# Mutations in a minibinder against a Phd/YefM family antitoxin

The starting design is a 94-residue minibinder modelled against a type II toxin-antitoxin system Phd/YefM family antitoxin from a Gammaproteobacteria bacterium. Its first strand pairs with a target strand, its second helix covers the hydrophobic side chains there, and its first and third helices reach more polar surfaces nearby. All structures and binding effects described here come from prediction, and none has been measured.

Target sequence: MSANGCCLYRAEMGYSRRELLRELPSAVSPYETSLQDDGVVAISCNGRLARLVISNDRNRRIGSLSLPVIDVTIDFENFTERQYAEFVERFRTRLHRGGG

Starting design: EVIVFSFDSLSENEDDSEQFRYLYRVMRELLRFLRNNPGDPDVPLAILYFNRIANKDERIIRRAARKGEDRYVRLFSRLYERARRAFDRILARQ

Here is the predicted structure of the unmutated complex.
């Protein structure tokens, strides 16, 4: 995997795979999303490409609750530092609040 | 007893009242956890889930309001606000 001008973002998220895939298009708007054959989500706008991978689907016991948790890794191509920071802030903010 | 939660299980219960009551039960369990376990490594995850559920509550209340269901709007808003205040109080003490 080549690091061609990439930044990398990793997070543990309180989502299931299905929940994240459902909320993702609105969370990264106005970027376009496309689920690829290999399971990677391509997130693109004007030649910028973010590749999102969901892994390690699991539940975590919290008190009397069992809650979905996943790992998310995003690899960025052709983003400036400012574009990366703006994307990550928007991504975190929108999904932190449940994508509403 | 363990409550296995997912937002996908809500789509199986299409009734606004059923959805809200289920979410409210989960919110109360999150509040109980947060109240009893300050400093637990899972506190950040519990906070995130509370906020996600609270956002869904707000959408349900707006939907009820669009339908003109004033009694449901008043009930759901009161319960939501009670849970929100409890959450804020717990966080202020940490």
């Amino acid at each position: 995997m080549s690091a061609n001008g990439c930044c990398l973002y990793r997070a543990e998220m309180g989502y299931s795979r299905r929940e994240l895939l459902r909320e993702l298009p609105s969370a990264v708007s106005p970027y376009e999303t496309s689920l690829q054959d290999d399971g990677v989500v391509a997130i693109s706008c004007n030649g910028r490409l973010a590749r999102l991978v969901i892994s390690n689907d699991r539940n975590r016991r919290i008190g009397s609750l069992s809650l979905p948790v996943i790992d998310v890794t995003i690899d960025f191509e052709n983003f400036t530092e400012r574009q990366y920071a703006e994307f990550v802030e928007r991504f975190r903010t929108r999904l932190h609040r449940g994508g509403g | 007893e363990v409550i296995v939660f997912s937002f996908d299980s809500l789509s199986e219960n299409e009734d606004d009242s059923e959805q809200f009551r289920y979410l409210y039960r989960v919110m109360r369990e999150l509040l109980r956890f947060l109240r009893n376990n300050p400093g637990d490594p899972d506190v950040p995850l519990a906070i995130l889930y509370f906020n996600r559920i609270a956002n869904k509550d707000e959408r349900i209340i707006r939907r009820a309001a669009r339908k003109g269901e004033d009694r449901y709007v008043r009930l759901f808003s009161r319960l939501y606000e009670r849970a929100r205040r409890a959450f804020d109080r717990i966080l202020a003490r940490q």

Binder Ile3 and Phe5 make the strand pairing through backbone hydrogen bonds to target Ser64 and Ser66. Target Ile62, Leu65, Leu67 and Val69 supply the hydrophobic surface, while the more polar region includes target Gly14 to Arg22 and the C-terminal stretch around His96. Each variant is made from the best design so far, called the parent, and compared with it. Mutations always refer to the binder.

1. Glu1Gln/Phe33Leu changes the N-terminal residue, which grazes target Ser64, and a second-helix ring that rests on target Ile62. The variant comes out behind the parent in the prediction. Gln1 stays at the fringe and Leu33 still meets Ile62. Leucine may cover that side chain less fully, but the effects of the two mutations cannot be separated.

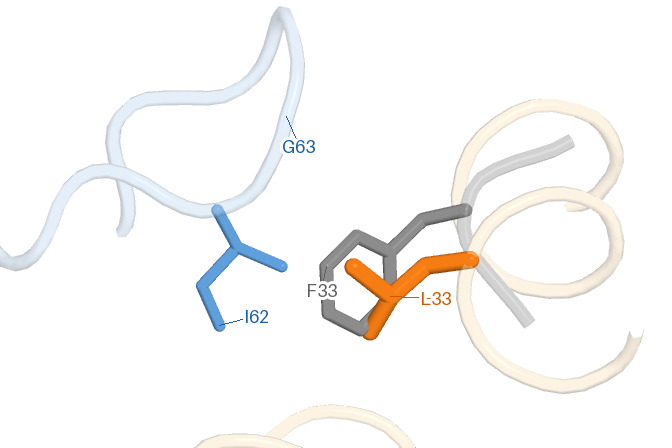
Phe33Leu is shown beside target Ile62 and Gly63, with the old side chain gray, the new one orange and target residues blue. Throughout, dashed lines are the polar contacts of just the one model drawn; the text follows the consensus of the predictions, so the two can differ.

2. Tyr49Trp enlarges a third-helix residue that hydrogen-bonds to the backbone of target Gly14 and Pro68 and lies against Gly14 and Leu67. The prediction places this variant behind. Tryptophan touches all three target residues, and binder Ser6 gains contact with Pro68, but the hydrogen bonds are gone. Extra aromatic surface apparently does not make up for the tyrosine hydroxyl.

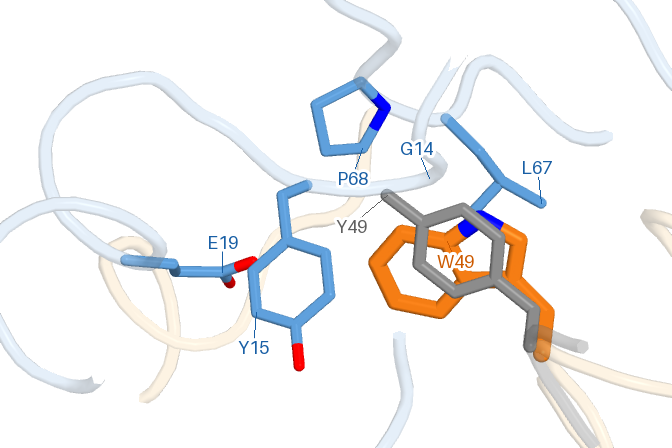
Tyr49Trp is shown with target Gly14, Tyr15, Glu19, Leu67 and Pro68.

3. Tyr49Met puts a flexible chain in place of the same link between target Gly14 and Pro68. It too comes out behind in the prediction. Methionine keeps only the contact with target Leu67; elsewhere, binder Val2 reaches target Ser66 and binder Leu45 leaves target Val69. Together with the tryptophan result, this suggests that the site suits a ring holding a hydroxyl within reach of the target backbone.

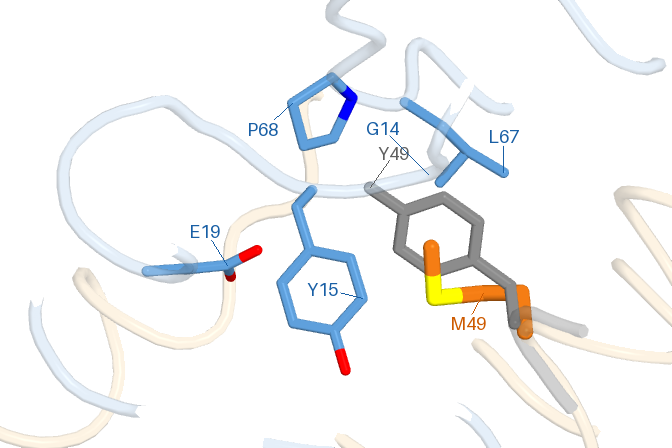
Tyr49Met appears among target Gly14, Tyr15, Glu19, Leu67 and Pro68.

4. Leu30Met alters a second-helix residue that sits against target Leu65. The parent stays ahead in the prediction. Met30 still touches Leu65, while binder Leu45 loses target Val69. A branched leucine may fit more snugly than a mobile methionine, although the contacts offer no clear explanation.

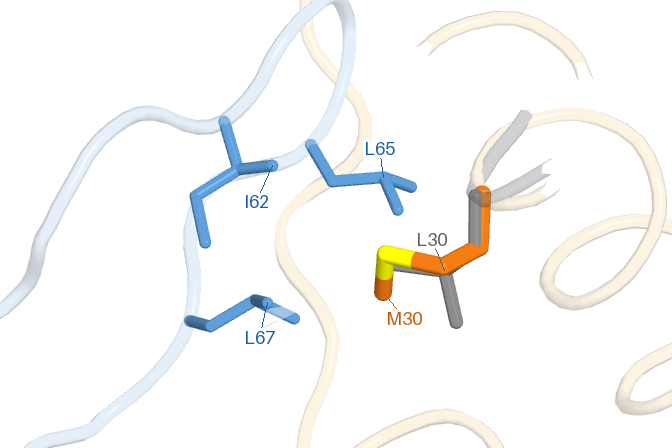
Leu30Met is drawn with target Ile62, Leu65 and Leu67.

5. Ile3Glu/Asp42Tyr/Tyr49Ile changes three parts of the interface. Ile3 pairs with the target strand and touches its Leu65, Asp42 forms a salt bridge with target Arg60 beside Ile62, and Tyr49 bonds to the target backbone. The variant falls far behind in the prediction, with no reliable binding arrangement. A charge beside Leu65, a lost salt bridge and a missing hydroxyl at position 49 could each contribute.

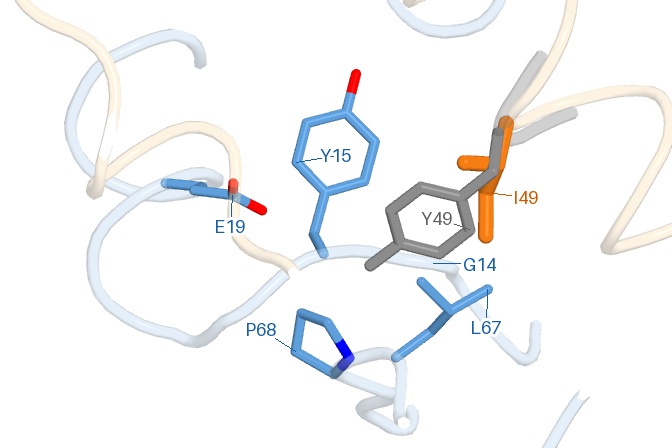
Tyr49Ile is shown near target Gly14, Tyr15, Glu19, Leu67 and Pro68.

6. Asp8His/Leu30Arg/Phe33Pro replaces a first-helix acid paired with target Arg18 and Arg22, along with the second-helix residues covering target Leu65 and Ile62. In the prediction it comes out far behind. The binder cannot be placed with confidence, so its new contacts are unknown. Arginine brings charge to a hydrophobic patch, proline tends to break helices, and histidine removes the negative charge; any of these may be responsible.

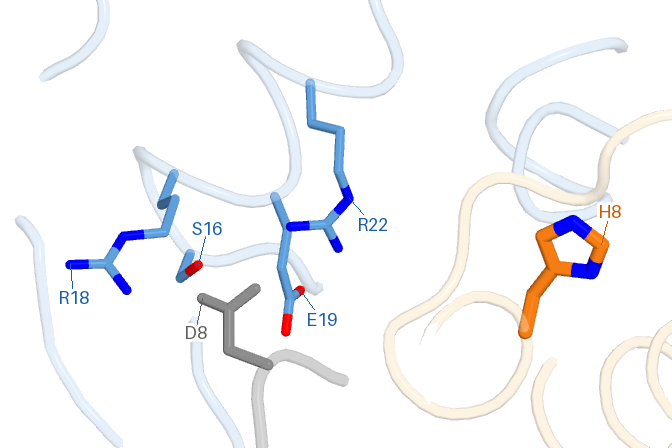
Asp8His, with the variant laid onto the parent's pose, is shown with target Ser16, Arg18, Glu19 and Arg22.

7. Tyr49Met/Arg52Asn changes the tyrosine bonded to target Gly14 and Pro68 and the arginine one helical turn away. Arg52 forms a salt bridge with target Glu19, hydrogen-bonds to the Gly14 backbone, and lies against Tyr15 and Gly98. This pair lands far behind in the prediction and yields no dependable complex. Because Tyr49Met alone costs less, replacing Arg52 probably adds to the damage.

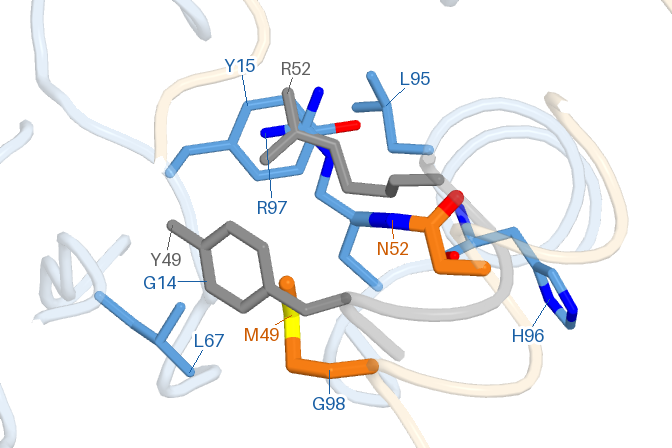
Arg52Asn and Tyr49Met are drawn with target Gly14, Tyr15, Leu67 and Leu95 through Gly98.

8. Arg52Ala removes only the side chain that spans target Gly14, Tyr15, Glu19 and Gly98. That alone puts the variant far behind in the prediction. Alanine just brushes Gly98. Binder Phe7 and Asp8 rearrange their contacts, with Asp8 losing its salt bridge to target Arg18, and binder Leu45 leaves target Val69. Arginine's reach and positive charge appear to anchor this side of the interface.

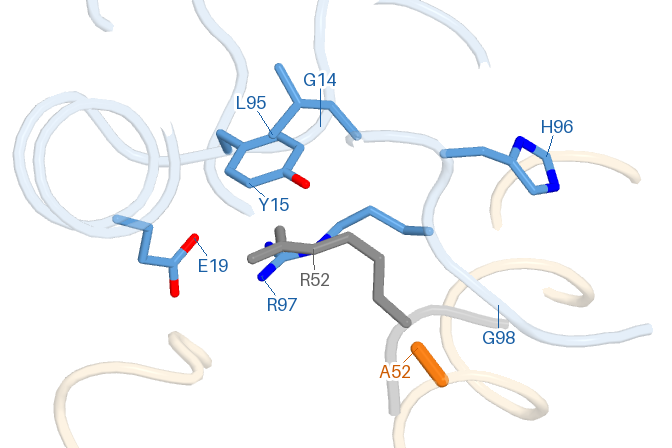
Arg52Ala is shown with target Gly14, Tyr15, Glu19 and Leu95 through Gly98.

9. Phe5Met/Leu48Lys alters a strand residue resting on target Leu67 and a third-helix residue resting on target His96. The prediction leaves the variant far behind the parent. Met5 retains the strand pairing and the Leu67 contact, whereas Lys48 hardly reaches His96. Binder Ala46 picks up target Ile62, and binder Leu45 loses target Val69. The cost may lie in the missing ring, a poorly accommodated lysine charge, or both.

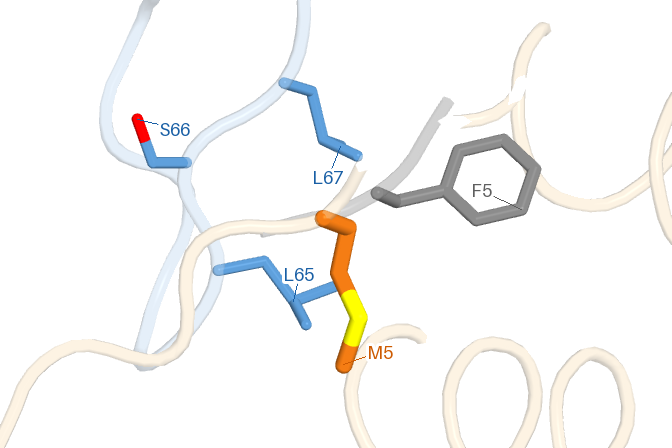
Phe5Met appears beside target Leu65, Ser66 and Leu67.

10. Phe7Ser shrinks a first-helix residue that lies against target Glu19 and hydrogen-bonds to it through the binder backbone. The variant comes out far behind in the prediction. Serine still touches Glu19, but the hydrogen bond disappears, as does the contact between binder Leu45 and target Val69. Since serine has the same backbone groups, the ring may serve to hold this helix in position.

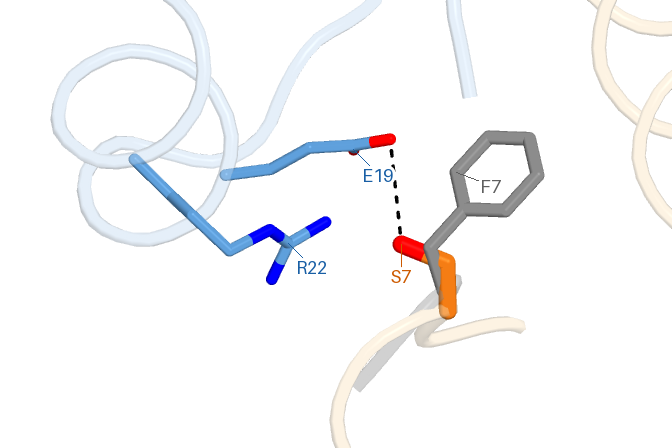
Phe7Ser is shown with target Glu19 and Arg22.

11. Glu1Asn/Leu48Gln changes the terminal residue that skims target Ser64 and the leucine against target His96. This variant comes out ahead in the prediction and becomes the parent. Asn1 remains peripheral, Gln48 hydrogen-bonds to the backbone of target Gly14, and binder Ser6 meets target Pro68. A neutral amide suits an exposed loop backbone, making Gln48 the likelier contributor, though it is not tested alone.

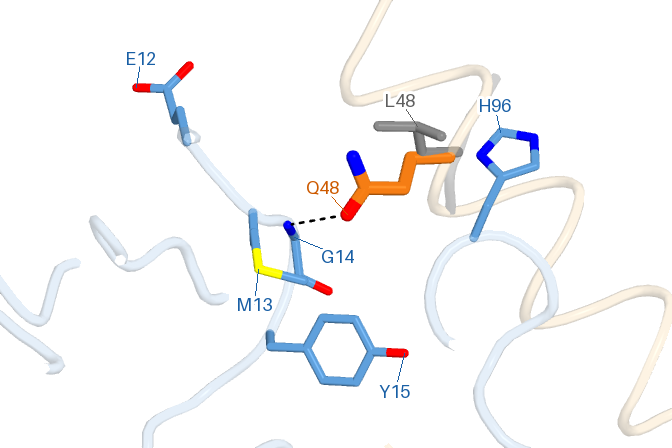
Leu48Gln is drawn with target Glu12, Met13, Gly14, Tyr15 and His96.

12. Val2Ala/Phe5Asp/Asp42Asn replaces the valine against target Arg61, the strand residue over target Leu67, and the acid paired with target Arg60. The result is behind the parent in the prediction. Ala2 has no stable contact, and Asn42 holds Arg60 by a hydrogen bond instead of a salt bridge. Asp5 pairs with target Arg18, but both it and binder Ile3 lose their backbone bonds to the target strand. The new salt bridge seems insufficient to offset these losses.

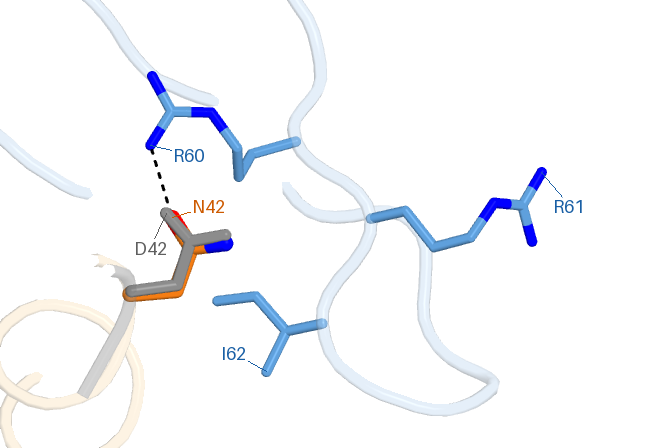
Asp42Asn is shown beside target Arg60, Arg61 and Ile62.

13. Asp8Lys/Gln48Tyr/Arg52Tyr changes the acid paired with target Arg22, the amide bonded to target Gly14, and the arginine paired with target Glu19. The prediction puts it far behind and gives no trustworthy placement. Losing Arg52 could be enough, judging from the alanine variant, although a lysine facing target arginines and a bulky ring at position 48 may also hurt.

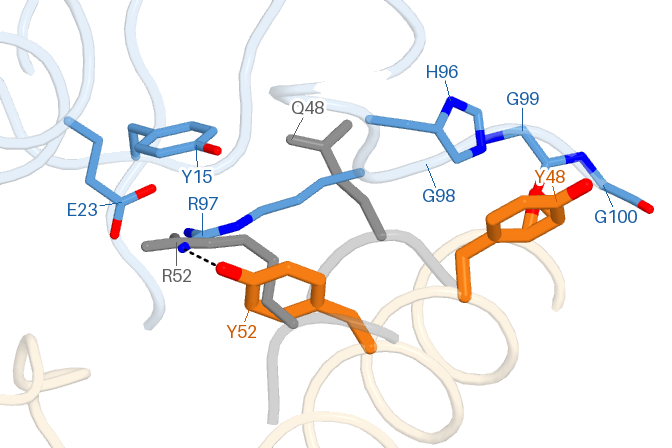
Arg52Tyr and Gln48Tyr appear with target Tyr15, Glu23 and His96 through Gly100.

14. Asp8Glu/Ile47Asp/Asn51His lengthens the acid beside target Arg18 and Arg22 and alters two third-helix residues. Ile47 has no persistent target contact, and Asn51 only grazes target His96 and Arg97. The variant comes out ahead in the prediction, and all three mutations pass into the new parent. Asp47 and His51 both hydrogen-bond to His96, and His51 lies against His96 and Arg97. Binder Arg52 adds contact with target Arg97 and a bond to the Gly98 backbone. Glu8 touches target Arg18 and the like-charged Glu19 without a salt bridge, so the gain plausibly comes from the closer fit to the target's C-terminal stretch, though no mutation is isolated.

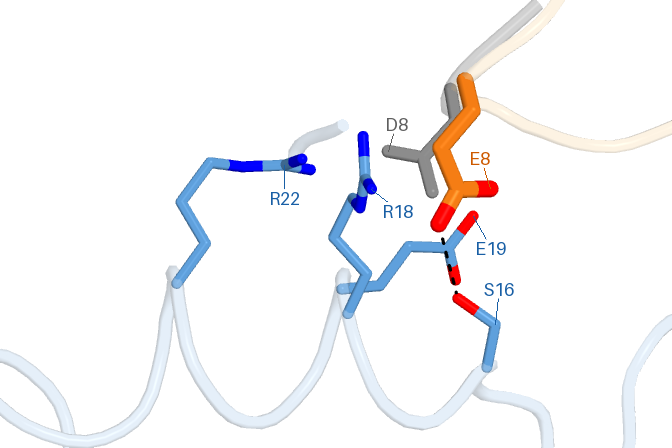
Asp8Glu is shown with target Ser16, Arg18, Glu19 and Arg22.

15. Asn55Ser shortens a third-helix residue that touches target Arg97 and hydrogen-bonds to its backbone. The variant drops far behind in the prediction. Ser55 makes no lasting contact, and binder Arg52 loses its bond to target Gly98. Target Glu12 gains a backbone bond from binder Gln48 but also lies near the like charge of binder Asp42. Serine is probably too short to hold the target's tail in place.

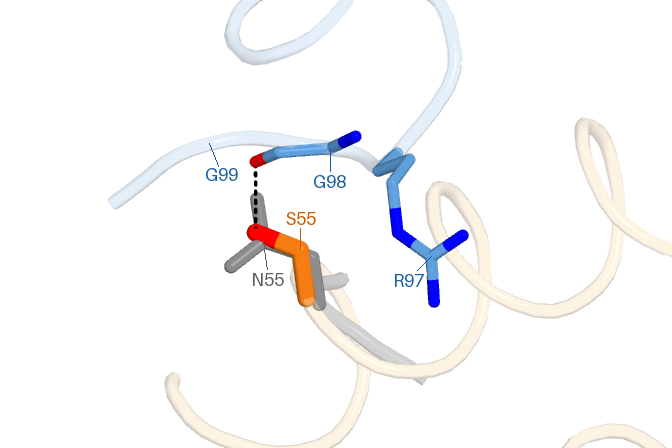
Asn55Ser is drawn beside target Arg97, Gly98 and Gly99.

16. Asp57Leu replaces a third-helix acid that has no stable contact with the target. The prediction puts this variant ahead, and it becomes the parent. Leu57 does not engage the target either, but binder Arg52 gains a bond to the backbone of target Gly99, and binder Glu8 no longer rests on target Glu19. The effect seems indirect: leucine favors helices more than aspartate does and may steady the segment carrying Arg52 and Asn55.

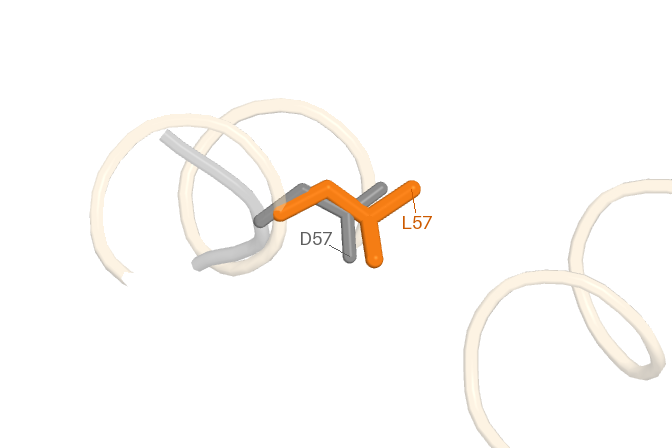
Asp57Leu is shown with no target residue close enough to be drawn.

17. Phe33Asn/Leu45Tyr changes two residues that touch target Ile62; in this parent, Leu45 also meets target Glu12, Met13 and Val69. The variant finishes far behind in the prediction, with no well-defined position on the target. Asparagine likely gives poor hydrophobic cover and tyrosine may crowd the space that leucine fills, but their separate effects are unknown.

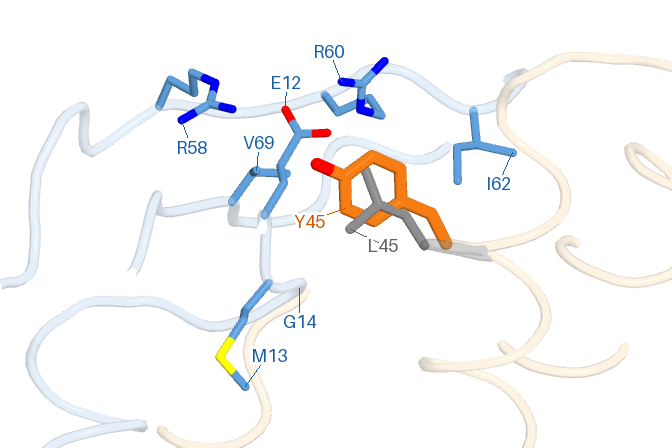
Leu45Tyr appears among target Glu12, Met13, Gly14, Arg58, Arg60, Ile62 and Val69.

18. Glu8Met removes an acid that, in this parent, forms a salt bridge with target Arg18. It comes out behind in the prediction. Methionine lies against target Glu19 and Arg22 instead. Binder Val2, Leu45 and Arg52 also lose their respective contacts with target Ser66, Ile62 and Gly99. A negative charge appears to suit this arginine-rich surface, despite the nearby Glu19.

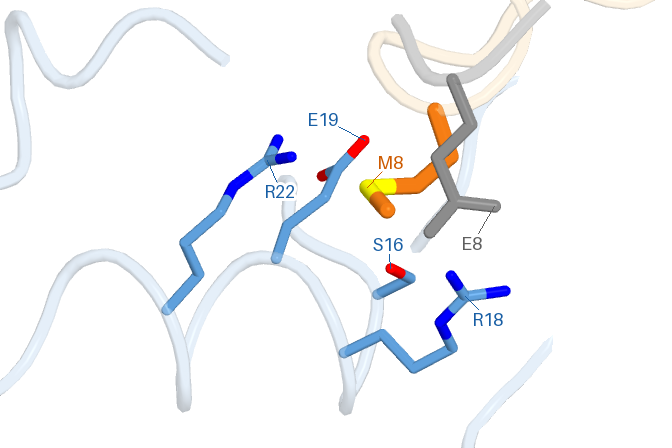
Glu8Met is shown with target Ser16, Arg18, Glu19 and Arg22.

The best design overall is variant 16, which carries Glu1Asn/Asp8Glu/Ile47Asp/Leu48Gln/Asn51His/Asp57Leu. It comes out far ahead of the starting design in the prediction, and its interface is modelled with confidence.

Final design: NVIVFSFESLSENEDDSEQFRYLYRVMRELLRFLRNNPGDPDVPLADQYFHRIANKLERIIRRAARKGEDRYVRLFSRLYERARRAFDRILARQ

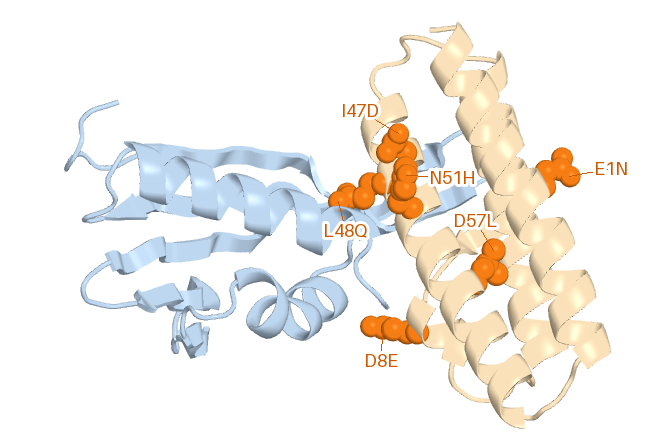
The whole final complex is shown with the target pale blue, the binder pale orange and the side chains that differ from the start as orange spheres.

Against this target, the predictions favor a binder that keeps both the strand pairing and the hydrophobic cover around it. Binder Ile3 and Phe5 make the pairing and, with Val26, Leu30, Phe33 and Leu45, cover target Ile62, Leu65, Leu67 and Val69, while binder Asp42 pairs with target Arg60 at the edge. Single mutations give the strongest support to three binder residues: a long, positive Arg52 between target Glu19 and the tail, an amide at Asn55 that reaches target Arg97, and a bulky Phe7. They also favor tyrosine at binder position 49, leucine at 30, an acid at 8 and, away from the interface, leucine over aspartate at 57. Hydrogen-bonding side chains at binder positions 47, 48 and 51, facing target Gly14 and His96, are favored on the evidence of combined mutations.

The predictions argue against shortening binder Phe7, Arg52 or Asn55, or trading the Tyr49 hydroxyl for nonpolar contact. Less certainly, because these changes occur only in combination, they disfavor charged or polar residues in the hydrophobic cover, proline in the second helix, lysine at 8 or 48, and a large ring at 45 or 48.